The target is quercetin 2,3-dioxygenase from Actinomycetes.

Target sequence: MDIRRADERYQGGDPAAGIESRHAFSFGSHYDPDNLRFGAVLACNEERLAPGAGFDEHPHSHTEIVTWVVEGELTHRDSTGHESVVRHGDVQRLSSAGGVRHVERNDGPEPLTFIQMWLAPLRPGGDPFYEVVHGIADSTPYAVPEAGAMLHVRRLGPGERTAVPDAAYAYVHVVRGEVRLDGETLGAGDAARITGAKGLEAEGVTRAELLVWEMT

Starting minibinder sequence: MKKRARVLVDIENKDGEEIEIQQNFELDSDVLEELTEEDTKYILDILQKTHPEVKEEDLRVYFQ

Here is the predicted structure of the unmutated complex.
Amino acid sequence: MDIRRADERYQGGDPAAGIESRHAFSFGSHYDPDNLRFGAVLACNEERLAPGAGFDEHPHSHTEIVTWVVEGELTHRDSTGHESVVRHGDVQRLSSAGGVRHVERNDGPEPLTFIQMWLAPLRPGGDPFYEVVHGIADSTPYAVPEAGAMLHVRRLGPGERTAVPDAAYAYVHVVRGEVRLDGETLGAGDAARITGAKGLEAEGVTRAELLVWEMT
Amino acid sequence: MKKRARVLVDIENKDGEEIEIQQNFELDSDVLEELTEEDTKYILDILQKTHPEVKEEDLRVYFQ
């Protein structure tokens, strides 16, 4: 199990534009050849947007993009005609495939924090796909078959346990609180990269929220 | 706002195996869906620190 701490993440963004970024993997000017990806995961970025800040219209291609809002509201508009507001508890997915353009902004009055995960598609091309699952339940995993991956959102009270799925690769990101996993305590922004996940269990130390990827 | 590009390249590792590496770049160009000469130089300068054999024609680029 490879533990990556929140303060080991690379700093990025554009503070003058109200954007603060933390990158778990090599991104932008930060290149570490030993930290390019894990399983299907190419990026796990924490983005903090001041009110009115955002990413103006920009393209995506050959990337599966999954977004989890921690705090505030994320406005999305795209070139295929979708518009939505994404809130905490929602899973947003943009399958960019052969190409799509979109806007991502904080149009609200409060700070926005979201976790955006980029996953490698198994195949190039195809048609773009966009979906928001509002208020996803812990019992309902979110499949990203184009990346051979499944997302589990797990919310734990103190002492409550949840299984890490058995998988060739599992990626655990702590959104809030603290958990114990395989003898290690993980807090907000920490991640566990697990090769050959089998029989593992996370336990809430505090009230906690986890993003758990199982990957082939 | 900054242009983002995911760049993929096939390289030969120390064991002689061909592997694909990828990197997400942020670039200062206003042209969002193509690489300028400056963008390409920036990308190559970074990748060639560990893989000096990488050439412009080896890059597969997906804009983000």

Every structure and every effect on binding described here is computed, not measured.

## Round 1: Positions 4, 26, 32 and 42

The binder receives lysine in place of Arg4, alanine in place of Glu26, isoleucine in place of Leu32 and threonine in place of Tyr42. The variant ranks far lower than the start, which remains the working design.

Originally, Arg4 rests against the target's Phe27 and Phe55, and Glu26 against its Phe27 and Gly28, while the other two residues only graze the surface. The variant cannot be placed reliably on the target. Shortening both side chains beside Phe27 may be responsible, but no edit is tested alone.

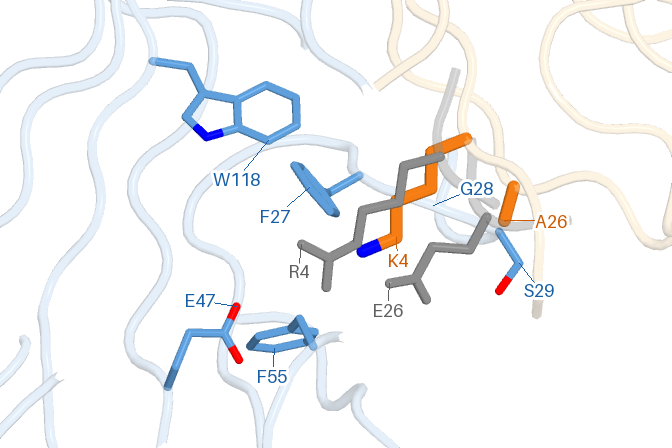
Lysine in place of Arg4 and alanine in place of Glu26 near target Phe27, Gly28 and Phe55, with old side chains gray, new ones orange and target residues blue. Here and below, any dashes link polar atoms that lie close in one sampled model; the discussion ignores those that don't recur across predictions.

## Round 2: Position 64

Arginine in place of Gln64, the binder's last residue, is strongly disfavored by the calculation.

The glutamine hydrogen-bonds to target His60 and Thr63 and the backbones of Pro59 and Ser61, while lying against His60 and Trp118. With arginine, no dependable binding arrangement emerges. A longer, charged side chain probably cannot fit this polar network.

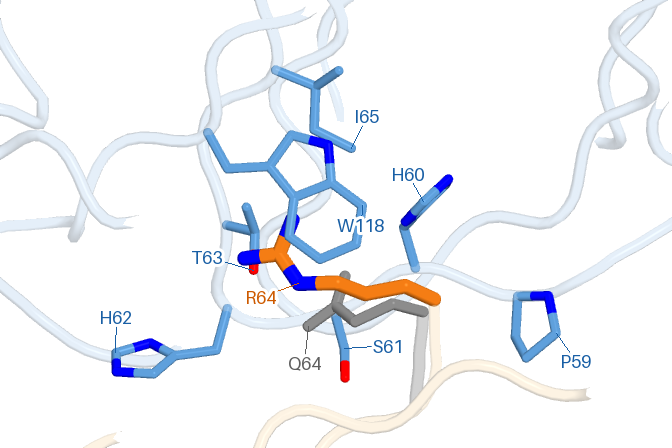
Arginine in place of Gln64, overlaid on the earlier pose beside target His60, Thr63 and Trp118.

## Round 3: Position 22

With valine in place of Gln22 on its second strand, the binder outperforms the working design in silico. The edit is kept.

Glutamine's hydrogen bond to the backbone of target Leu36 disappears, but contact with target Leu42 remains. Valine's preference for strands and its nonpolar surface may outweigh the lost bond.

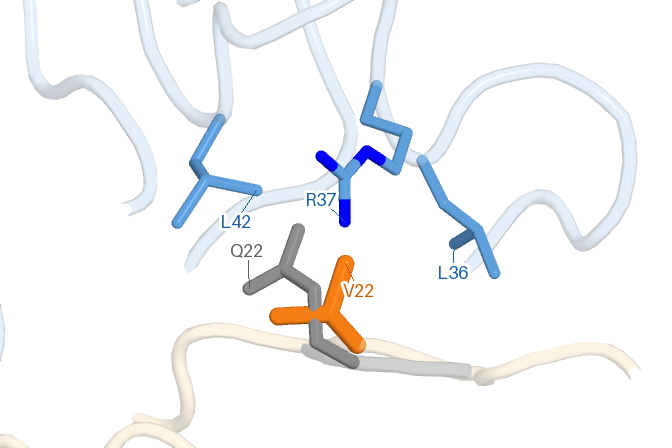
Valine in place of Gln22 near target Leu36, Arg37 and Leu42.

## Round 4: Positions 6, 24, 47 and 62

This round puts serine in place of Arg6, valine in place of Asn24, valine in place of Leu47 and glutamine in place of Tyr62. The predicted effect is strongly negative.

Beforehand, Arg6 reaches target Leu42, His62 and Thr63; Asn24 meets target Phe27, Gly28 and Trp118; Leu47 touches target Tyr31; and Tyr62 lies along target Ser61 and His62. Afterward, the binder's position is uncertain, and the loss cannot be assigned to any one edit.

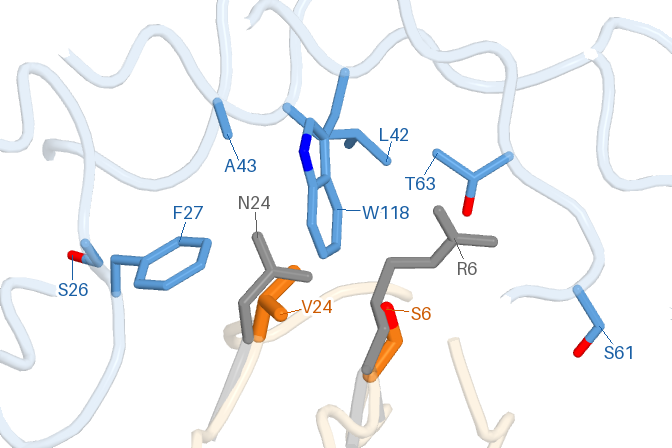
Valine in place of Asn24 and serine in place of Arg6 near target Phe27, Leu42, Thr63 and Trp118.

## Round 5: Position 6

Leucine in place of Arg6, on the binder's first strand, ranks higher and joins Val22 in the working design.

Leucine gives up arginine's hydrogen bonds to target Thr63 and the His62 backbone, retaining the contact with target Leu42. Partly burying a charge is costly, so a nonpolar side chain may suit this spot better despite making fewer bonds.

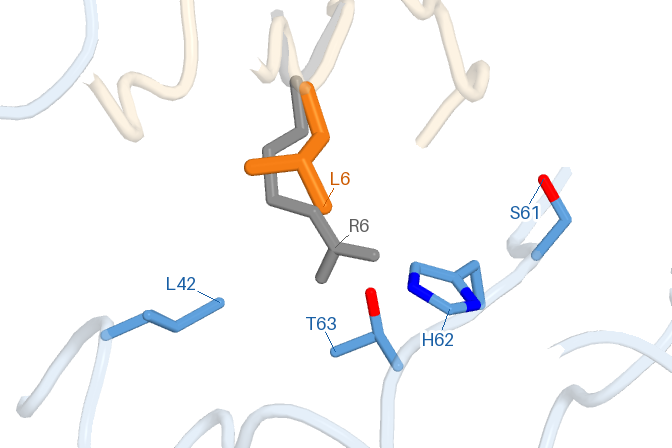
Leucine in place of Arg6 near target Leu42, His62 and Thr63.

## Round 6: Position 24

Aspartate in place of Asn24, on the second strand, underperforms by a wide margin in silico.

Asparagine nestles against target Phe27 and Trp118 and pairs its backbone with target Gly28. Aspartate has almost the same shape, yet yields no convincing complex. The likely problem is a negative charge shielded from water by aromatic rings.

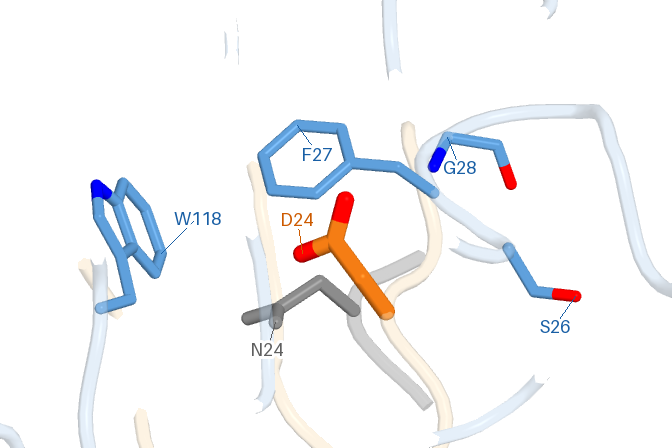
Aspartate in place of Asn24, overlaid on the earlier pose beside target Phe27, Gly28 and Trp118.

## Round 7: Position 24 again

Next comes tyrosine in place of Asn24, which ranks far below the working design.

Tyrosine preserves the contacts with target Phe27, Gly28 and Trp118 and also reaches target Leu42, so the contacts do not explain the drop. Together with aspartate, it suggests that this site prefers something both compact and neutral.

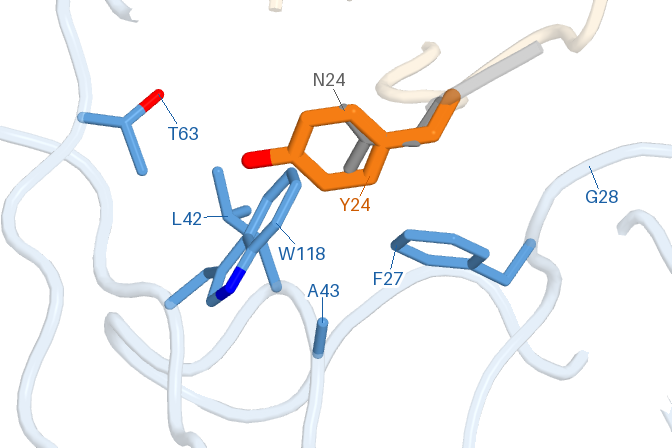
Tyrosine in place of Asn24 near target Phe27, Leu42 and Trp118.

## Round 8: Position 21

For valine in place of Ile21, also on the second strand, the predicted effect is large and negative.

Isoleucine only brushes target Tyr31 and Leu36, and valine still brushes Leu36. So small a difference hardly accounts for the result. Isoleucine might instead support the binder's own fold.

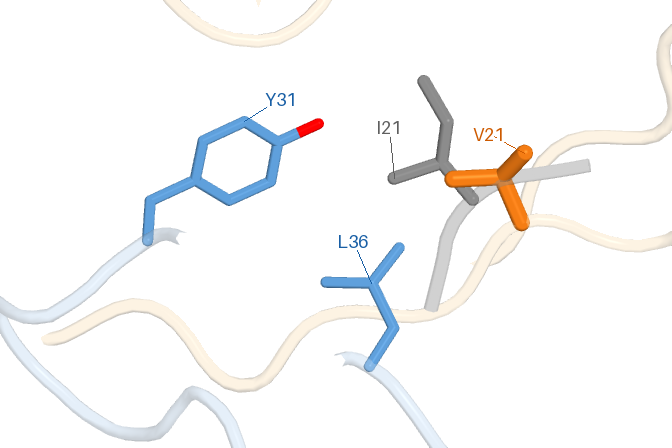
Valine in place of Ile21 near target Tyr31 and Leu36.

## Round 9: Position 21 again

Arginine in place of Ile21 is heavily disfavored by the calculation.

Arginine makes more direct contact than isoleucine, hydrogen-bonding to target Tyr31 and leaning on Leu36. However, binder Gln23 loses its hold on target Ser26 and His30, and binder Leu47 leaves target Tyr31. The local gain appears to unsettle neighboring contacts.

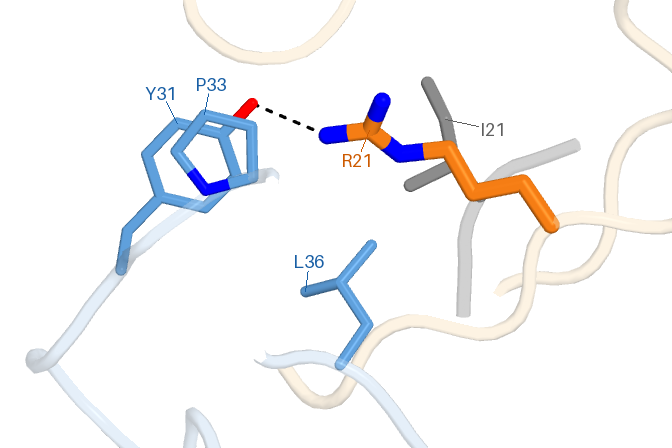
Arginine in place of Ile21 near target Tyr31, Pro33 and Leu36.

## Round 10: Positions 1, 22, 23 and 63

The binder takes asparagine in place of Met1, glutamate in place of Val22, histidine in place of Gln23 and tryptophan in place of Phe63. The calculation favors this combination, and it becomes the working design.

Asn1 keeps target Phe55 and Asp56, trading contact with His58 for a hydrogen bond to the Asp56 backbone. Glu22 retains target Leu42 and adds a salt bridge to target Arg37. His23 gains target Phe27 and moves its hydrogen bond from the target's His30 backbone to that of Gly28. Trp63 stays paired with target Ser61 and also reaches Pro59.

Elsewhere, binder Phe25 gains target Tyr31, binder Glu26 pairs with the target's Gly28 backbone, and binder Leu6 eases away from target Leu42. Charge pairing and broader ring contacts plausibly help, but their shares cannot be separated.

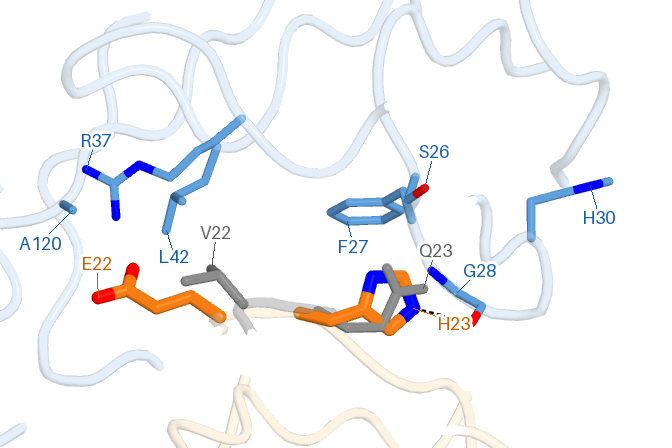
Histidine in place of Gln23 and glutamate in place of Val22 near target Phe27, Gly28, Arg37 and Leu42.

## Round 11: Position 62

Leucine in place of Tyr62, on the third strand, underperforms in silico.

Tyrosine covers target Ser61 and His62, whereas leucine holds only His62. Binder Trp63 also loses its backbone bond to Ser61, although binder Asn1 gains a bond to target Gly54. The flat ring may help keep the strand aligned.

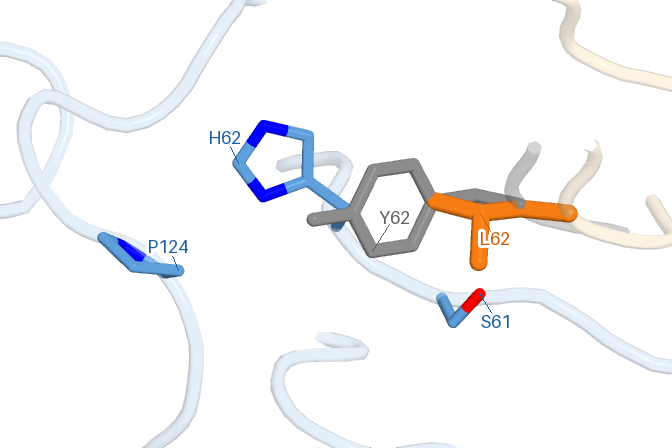
Leucine in place of Tyr62 near target Ser61, His62 and Pro124.

## Round 12: Positions 23, 53, 62 and 63

This variant carries glutamine in place of His23, aspartate in place of Glu53, phenylalanine in place of Tyr62 and phenylalanine in place of Trp63. It ranks much lower.

Gln23 exchanges target Phe27 and Gly28 for Leu36 and His30, Phe63 loses target Pro59, and binder Phe25 leaves target Tyr31. Phe62 keeps tyrosine's contacts, and neither residue at 53 consistently meets the target. This points toward the reversions at 23 and 63 without isolating either.

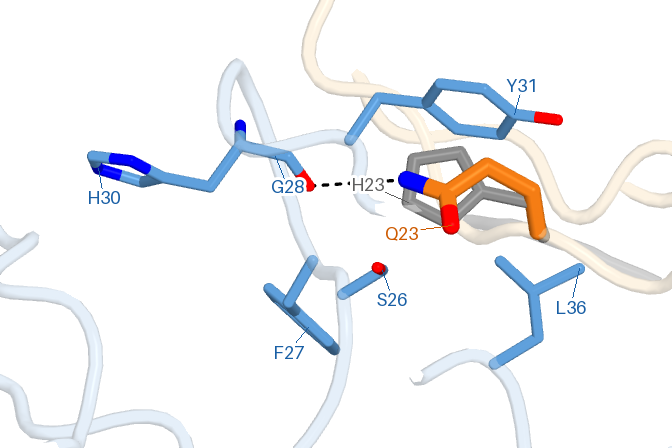
Glutamine in place of His23 near target Phe27, Gly28, His30 and Leu36.

## Round 13: Positions 6, 22, 25 and 46

The edits are lysine in place of Leu6, leucine in place of Glu22, proline in place of Phe25 and alanine in place of Ile46. Their predicted effect is sharply negative.

In the working design, Leu6 skims the target, Glu22 pairs with target Arg37, and Phe25 and Ile46 press on target Tyr31. The variant has no trustworthy placement. Proline could disrupt the strand, though losing the salt bridge or the nonpolar contacts could matter too.

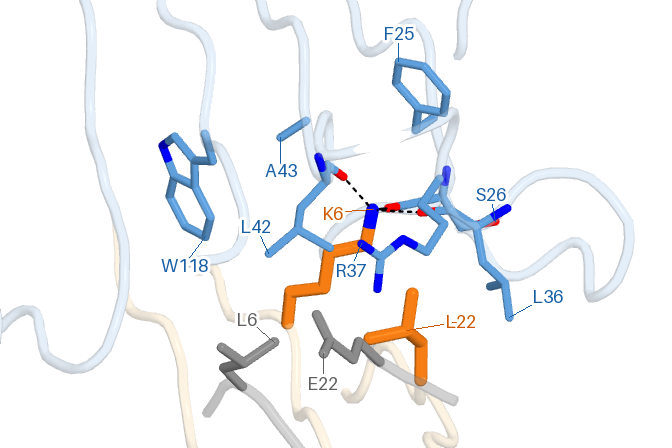
Leucine in place of Glu22 and lysine in place of Leu6 near target Arg37, Leu42 and Trp118.

## Round 14: Position 25

Tyrosine in place of Phe25 ranks about level with the working design, which keeps phenylalanine.

Either ring lies against target Tyr31, and the added hydroxyl brings no evident benefit. Binder Glu26 loses its backbone bond to target Gly28, and binder Leu47 its contact with Tyr31, at little apparent cost.

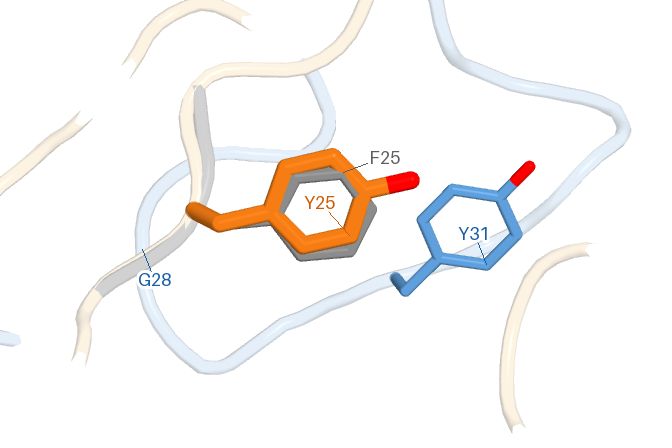
Tyrosine in place of Phe25 near target Gly28 and Tyr31.

## Round 15: Position 23

With glutamate in place of His23, the binder greatly underperforms in silico.

Histidine fits against target Ser26, Phe27 and Tyr31 and bonds to the Gly28 backbone. Glutamate leaves the complex poorly defined. Histidine and glutamine can both donate a side-chain hydrogen bond while uncharged, which may explain why they are better tolerated.

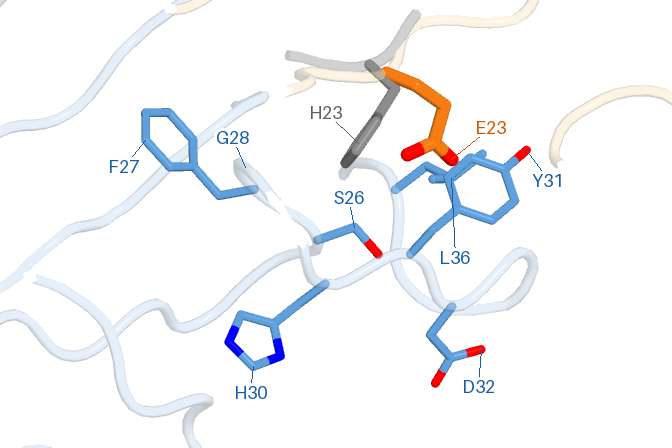
Glutamate in place of His23, overlaid on the earlier pose beside target Ser26, Phe27, Gly28 and Tyr31.

## What the predictions favor

The best design comes from round 10 and ranks far higher than the start. It carries Asn1, Leu6, Glu22, His23 and Trp63, and its interface is predicted with confidence.

Final sequence: NKKRALVLVDIENKDGEEIEIEHNFELDSDVLEELTEEDTKYILDILQKTHPEVKEEDLRVYWQ

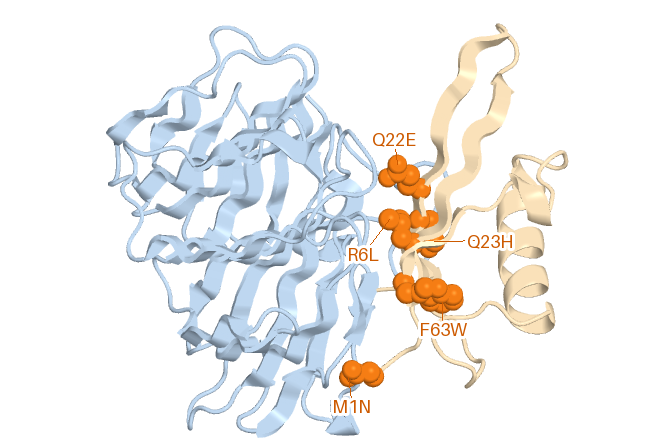
The final complex, with the target pale blue, the binder pale orange and side chains that differ from the start as orange spheres.

The binder's second strand carries much of the modelled interface. The predictions favor compact, neutral Asn24 against target Phe27 and Trp118, isoleucine at 21, and either phenylalanine or tyrosine at 25 against target Tyr31. They also favor Glu22 facing target Arg37 and His23 beside target Phe27, as a set with Asn1 and Trp63.

At the binder's far end, aromatic residues at 62 and 63 and hydrogen-bonding Gln64 suit the target's stretch from Pro59 to Thr63. At binder position 6, leucine is preferred to arginine. The calculations argue against negative charge at 23 or 24, a bulky ring at 24, valine or arginine at 21, leucine at 62 and arginine at 64.